# Minibinder mutations against a Bacillota zinicin-like metallopeptidase

An arginine stands out on this zinicin-like metallopeptidase from Bacillota: it lies within the helical His-Glu-x-x-His motif characteristic of the family and faces a 69-residue minibinder. The structures and binding effects described here may be plausible, but all are computed and none is measured.

Target sequence: MGRKTNHEAQQPAKEVAALTLSEFESQATALIDEIPEKFCSQLNGGFLLLPEVKKDGDFYVMGEYVEDGVMGCSIILYYGSFAKLLQGESRAEWLNELRDTIRHELRHHLESLAGVEDLVLEEMAELEAFMKEDK

Starting binder: MSYRLGKYPDEEYLQSARRLLRILAFLVNGNGELTPKKREIIERMGFDDVDDAEEFMAWLDEEIEEREQ

That arginine, Arg107, meets binder helices 1 and 3, while helix 2 lies against target Leu110, Leu113 and Ala114. Each candidate carries binder mutations and is compared with the reference, the best design so far, initially the starting binder.

## 1. R44E

With R44E, predicted binding deteriorates relative to the reference. Arg44, in binder helix 2, hydrogen-bonds to the backbone of target Leu113 and Ala114 and forms a salt bridge with Asp118. Glutamate cannot donate those bonds and would likely repel Asp118. The candidate has no reliable pose and is dropped.

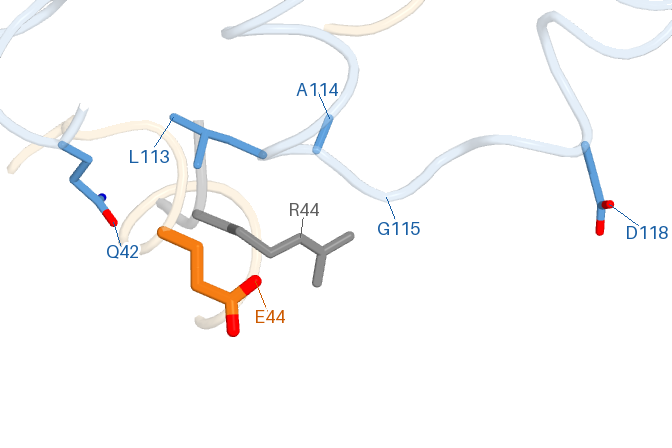
R44E near target Leu113, Ala114 and Asp118, with the old side chain gray, the new one orange and target residues blue. Each close-up shows one of several predicted models, with close polar atoms joined by dashes; the text goes by what most predictions agree on, which may be fewer bonds.

## 2. L20I, M45H

L20I with M45H amounts to a large predicted loss for binding. Binder Leu20 (helix 1) and Met45 (helix 2) share target Leu110, and Met45 also covers Leu113 and Ala114. A polar histidine may suit that nonpolar patch poorly, but the mutations are not separated here and no dependable pose emerges. The reference stands.

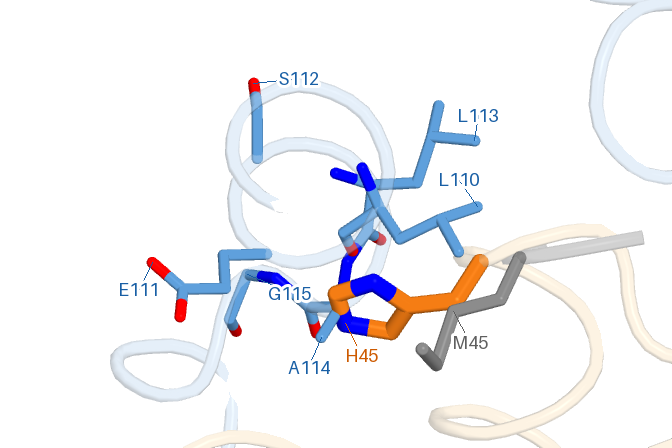
M45H laid onto the earlier pose, near target Leu110, Leu113 and Ala114.

## 3. K7H, I23W, F26M, T35S

Placed in the reference, K7H, I23W, F26M and T35S shift predicted binding sharply downward. In binder helix 1, Ile23 rests on target Val116 and Met131, and Phe26 on Glu123, Glu126 and Leu127; loop residues Lys7 and Thr35 only graze the target. Tryptophan could crowd the first site and methionine underfill the second, although the uncertain pose confirms neither. The set is discarded.

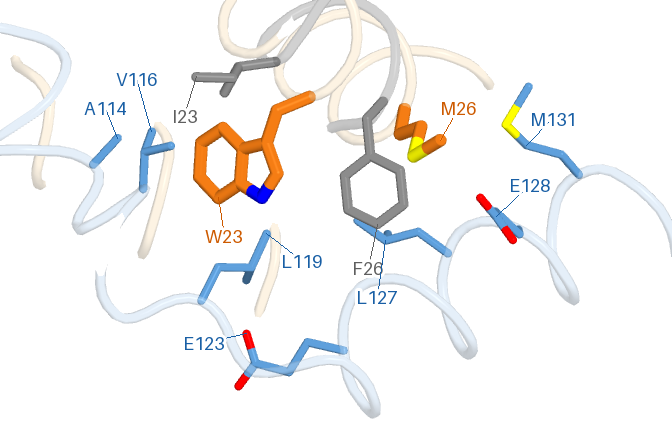
I23W and F26M near target Val116, Glu123, Leu127 and Met131.

## 4. Y13K

The Y13K candidate is predicted to bind about as tightly as the reference. Tyr13, in binder helix 1, lies against target Asp100 and Arg107. Lysine keeps the Asp100 contact, meets His104 and forms a salt bridge with Glu97, while binder Glu63 loses its bridge to target Arg103. Gains and losses appear to cancel, and the reference is kept.

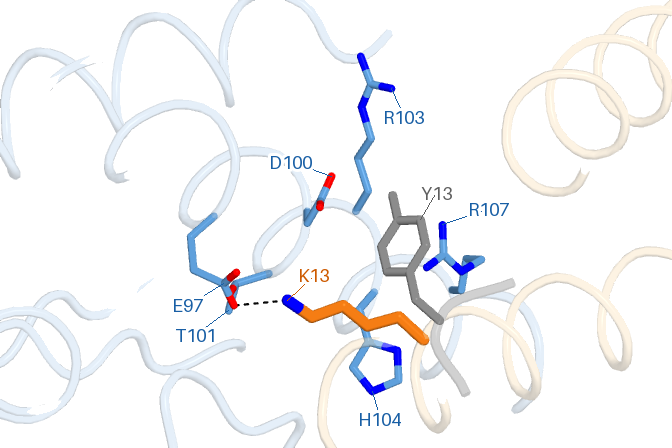
Y13K among target Glu97, Asp100, His104 and Arg107.

## 5. A17S, A25G, R44M, G46L

For A17S, A25G, R44M and G46L, expected affinity declines steeply. Binder Ala17 and Ala25, in helix 1, contact target Arg107 and Phe130, and loop residue Gly46 skims target Lys38. Methionine cannot reproduce the side-chain hydrogen bonds of binder Arg44, and glycine may loosen the helix. With no trustworthy pose, the cause stays open, and none is retained.

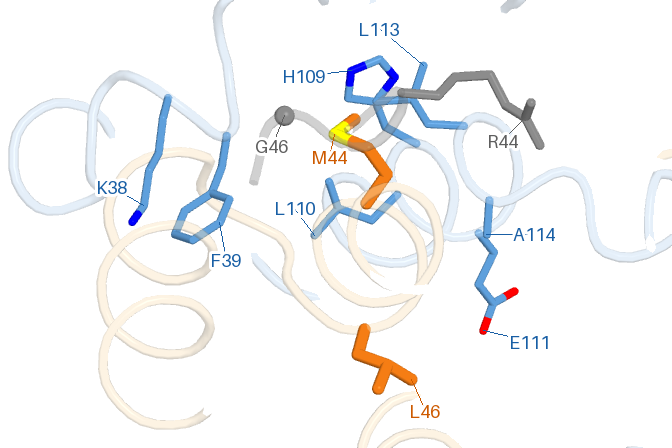
R44M and G46L laid onto the earlier pose, near target Lys38, Phe39, Leu113 and Ala114.

## 6. A17Y, F47K

With A17Y and F47K, modelled binding deteriorates greatly. Binder Ala17 sits against target Arg107, and loop residue Phe47 against target Phe39. Tyrosine may be awkward at the first site, while lysine replaces an aromatic contact with a charge close to target Lys38. Either could matter, but the pose is unresolved, and both are set aside.

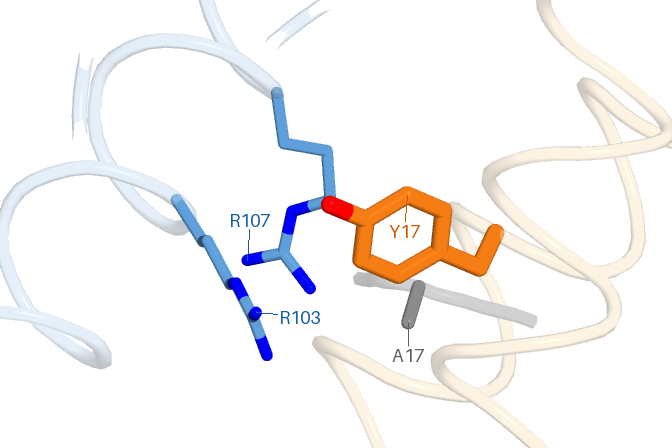
A17Y beside target Arg103 and Arg107.

## 7. L20I

L20I alone is a predicted loss for binding and is not kept. Binder Leu20 fits against target Arg107 and Leu110. Isoleucine is equally nonpolar but branches nearer the backbone, so shape probably matters, though no reliable pose shows how. The larger loss in candidate 2 suggests that M45H did additional harm there.

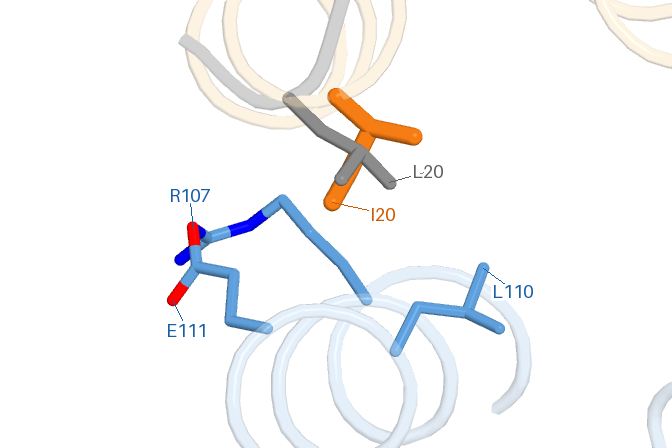
L20I beside target Arg107, Leu110 and Glu111.

## 8. R4Y, S16Y

Together, R4Y and S16Y move computed binding strongly in the unfavorable direction. Arg4, in the binder's N-terminal loop, only brushes target Phe59, whereas Ser16 in helix 1 hydrogen-bonds to target Arg107. A tyrosine ring would likely displace that short-range bond, but the candidate cannot be placed with confidence and neither mutation is isolated. Both are dropped.

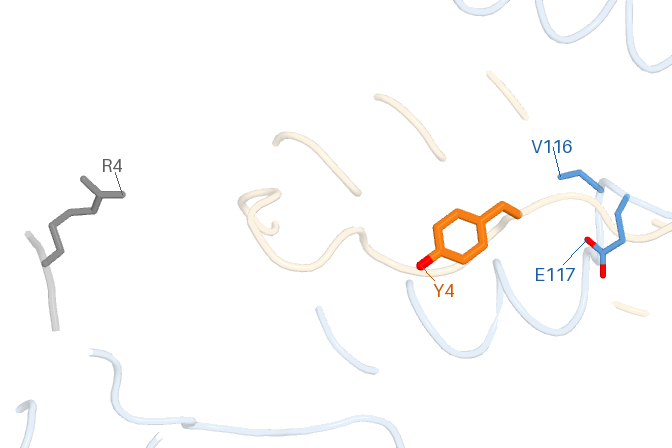
R4Y laid onto the earlier pose, near target Val116 and Glu117.

## 9. K7R, A17F, F26Y, K37E

The candidate carrying K7R, A17F, F26Y and K37E is predicted to bind far more loosely than the reference. Binder Lys37, in helix 2, touches target Asp118 and Leu119, and Phe26 lies against target Glu123 and Glu126, so a new carboxylate may be unwelcome in this acidic region. The set also enlarges binder position 17 beside target Arg107. No firm pose distinguishes these effects, and the reference stands.

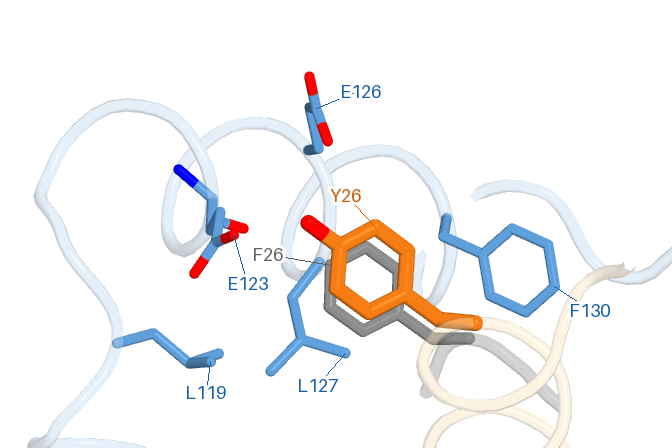
F26Y laid onto the earlier pose, among target Glu123, Glu126, Leu127 and Phe130.

## 10. R4E

For R4E, predicted affinity improves on the reference. Binder Arg4 has only a marginal contact with target Phe59, and glutamate has no lasting contact at all. The pose shifts: binder Trp59 gains target Phe39, and Glu63 bridges to target Arg99. Meanwhile, binder Arg67 approaches the like-charged Arg99, Phe26 loses target Glu123, and Arg44 loses a backbone hydrogen bond to target Gln42. The benefit seems indirect, and the contacts do not fully explain it. This candidate becomes the reference.

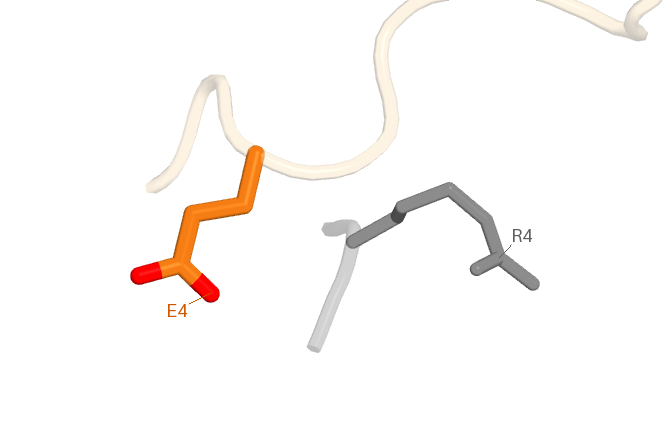
R4E, with no target residue close enough to be drawn.

## 11. A17L, D52G

With A17L and D52G, predicted binding falls far below that of the new reference. Binder Ala17 contacts target Arg107, while Asp52 in helix 3 now only grazes target Lys38. Glycine could destabilize that helix, or leucine could fit poorly beside the arginine. Without a credible pose the question is unsettled, and neither is kept.

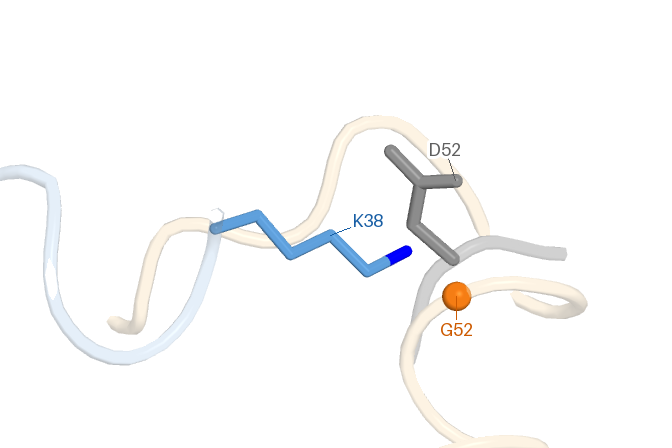
D52G beside target Lys38.

## 12. L5A

L5A registers as a loss for modelled binding. Leu5, in the binder's N-terminal loop, rests on target Phe59, whereas alanine just skims Phe59 and Leu85. Binder Tyr13 gains a hydrogen bond to target Arg107 and Trp59 reaches target Leu106, but in this background these apparently do not repay the lost nonpolar contact. The reference is unchanged.

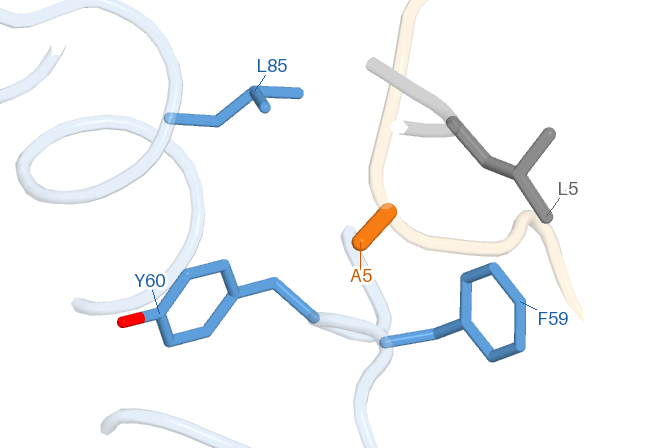
L5A near target Phe59, Tyr60 and Leu85, with the old binder laid onto the new pose.

## 13. Y13L

Introduced alone, Y13L shifts predicted binding steeply downward and is not adopted. Binder Tyr13 spans target Asp100 and Arg107, and the leucine candidate yields no dependable pose. Lysine was tolerated here in the starting binder, so a ring is not essential. Leucine may simply lack the reach to hold this polar surface with its present neighbors.

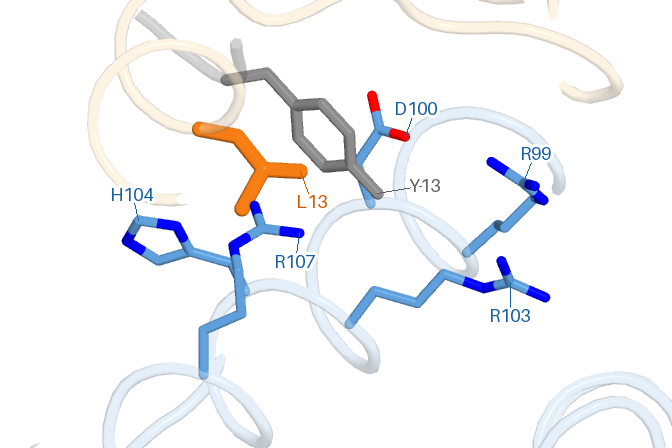
Y13L laid onto the earlier pose, near target Asp100, His104 and Arg107.

## 14. R19Q, I41V, M45F, E55R

With R19Q, I41V, M45F and E55R, the binder is expected to be much weaker than the reference. Binder Arg19 (helix 1) and Glu55 (helix 3) form salt bridges with target Glu111 and Lys38; the mutations neutralize the first residue and reverse the second's charge. The helix 2 mutations reshape the contact with target Leu110, Leu113 and Ala114. Any could contribute, the pose is uncertain, and all are discarded.

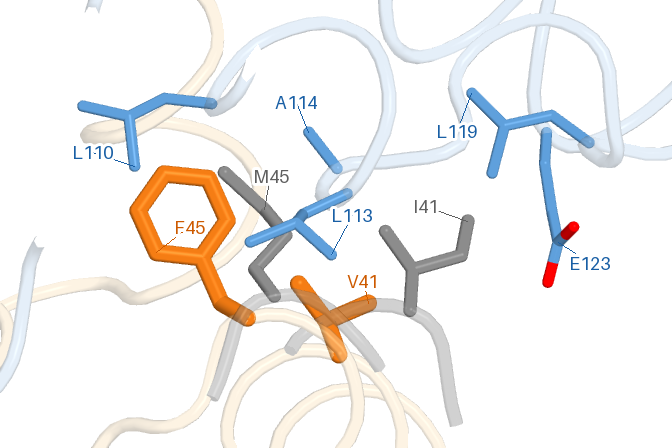
M45F and I41V near target Leu110, Leu113, Ala114 and Leu119.

## 15. S2N, L5I, K7R, R44E

For S2N, L5I, K7R and R44E, computed affinity drops markedly. In the binder's N-terminal loop, Ser2 grazes target Tyr60, Leu5 contacts Phe59, and Lys7 now bridges to Glu93. R44E, already unfavorable alone, is the natural suspect because it removes the hydrogen bond donors facing target Leu113 and Ala114. No reliable pose clarifies the loop mutations, and the reference stands.

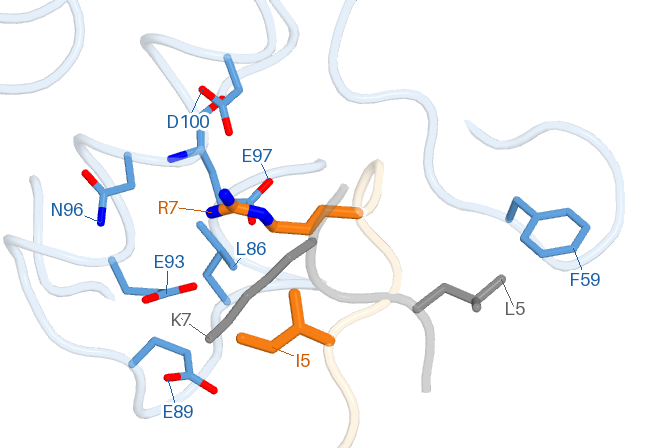
K7R and L5I laid onto the earlier pose, near target Phe59, Glu89, Glu93 and Glu97.

## 16. D61E

With D61E, predicted binding deteriorates. Neither side chain at this position in binder helix 3 holds a target contact. Elsewhere, binder Leu5 gains contacts, but Glu55 and Glu63 lose their salt bridges to target Lys38 and Arg99, and Trp59 leaves target Phe39. A looser seating of helix 3 may be responsible, though why this mutation would cause it is unclear. It is dropped.

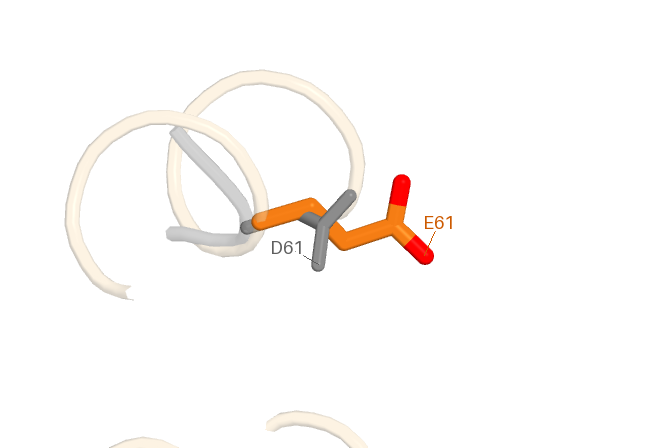
D61E, with the old binder laid onto the new pose and no target residue close enough to be drawn.

## 17. K7R, F56M

K7R with F56M is a large predicted gain for binding. Binder Lys7 contacts target Glu93 and Glu97, whereas arginine bridges to Glu89. In helix 3, methionine keeps the contacts of Phe56 with target Phe39 and Leu110, perhaps fitting them more flexibly. Binder Ser2 also gains a hydrogen bond to target Glu105, while Arg19 reaches target Met131 and Phe26 reaches Leu119. Neither mutation is isolated, and both enter the reference.

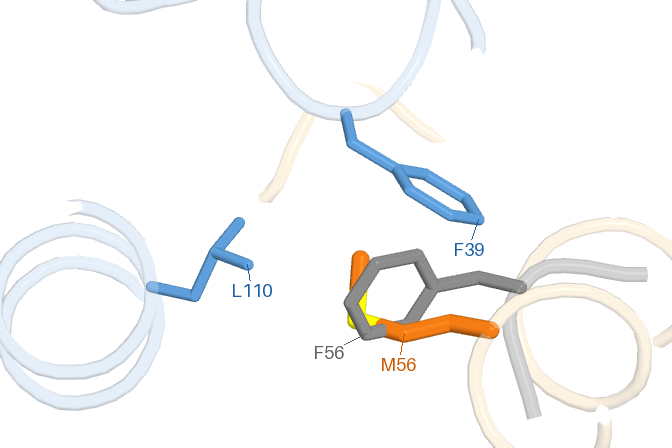
F56M beside target Phe39 and Leu110.

## 18. L5A, Y8L, Y13L, A17I

Placed in the reference, L5A, Y8L, Y13L and A17I shift predicted binding favorably. Binder Tyr8, a loop residue without a stable contact, gives way to a leucine against target His104. Leu13 also meets His104, keeping Asp100 but giving up Arg107, which Ile17 contacts as alanine did. Ala5 only brushes target Phe59 and Tyr60, and binder Arg7 gains a bridge to target Glu97. The binder's Ser2 hydrogen bond and its Glu63 bridge to target Arg99 disappear.

L5A and Y13L were each unfavorable alone in an earlier reference, so context evidently matters, possibly through the paired leucines at His104. All four mutations are retained.

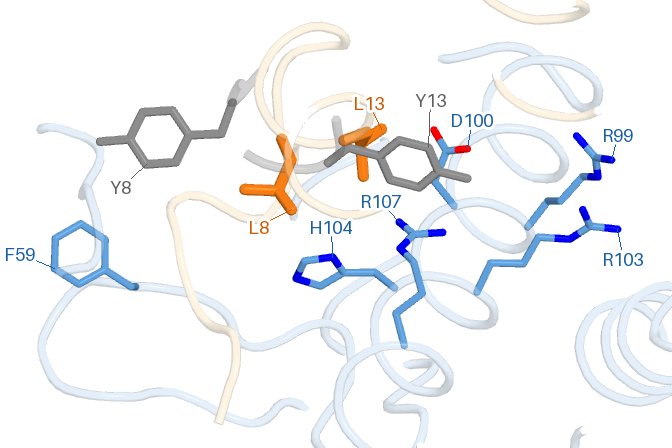
Y13L and Y8L near target Phe59, Asp100, His104 and Arg107.

## The resulting design

Candidate 18 is the best overall, combining R4E, L5A, K7R, Y8L, Y13L, A17I and F56M. Its interface is modelled with confidence, and its predicted binding is far better than that of the starting binder.

Final binder: MSYEAGRLPDEELLQSIRRLLRILAFLVNGNGELTPKKREIIERMGFDDVDDAEEMMAWLDEEIEEREQ

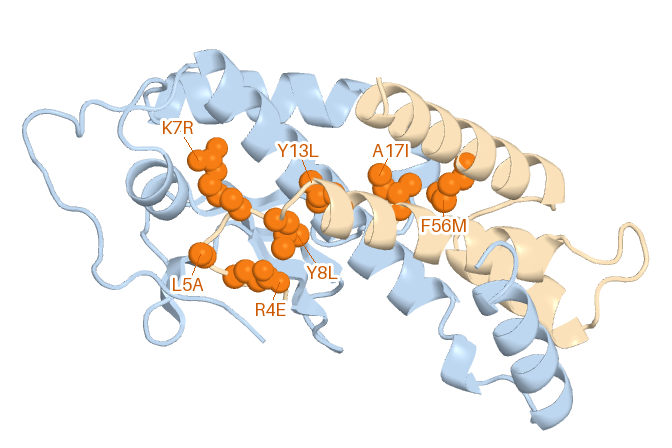
The final complex, with the target pale blue, the binder pale orange and side chains that differ from the start as orange spheres.

## What the target wants

The predictions favor a binder that surrounds target Arg107 with a hydrogen-bonding Ser16, nonpolar Ile17 and Leu20, and acidic Glu63. They also favor nonpolar cover over target Phe39, Leu110, Leu113 and Ala114, supplied by binder Ile41, Met45, Phe47, Met56 and Trp59. Binder Phe26 covers target Leu127 and Phe130, and Leu8 and Leu13 together meet target His104.

Around these patches, the favored charges are complementary. Binder Arg7 faces target Glu89, Glu93 and Glu97, Arg19 faces Glu111, and Asp52 and Glu55 face Lys38. Binder Arg44 both pairs with target Asp118 and donates hydrogen bonds to the neighboring backbone.

Single mutations argue against glutamate at binder position 44, isoleucine at 20 and glutamate at 61, and against shortening positions 5 or 13 without accompanying changes. Aromatic residues at 16 or 17 and glycine within helices appear only in unfavorable combinations, which is weaker evidence. Even positions that make no lasting contact can alter predicted binding, so each mutation is best judged in the background that will carry it.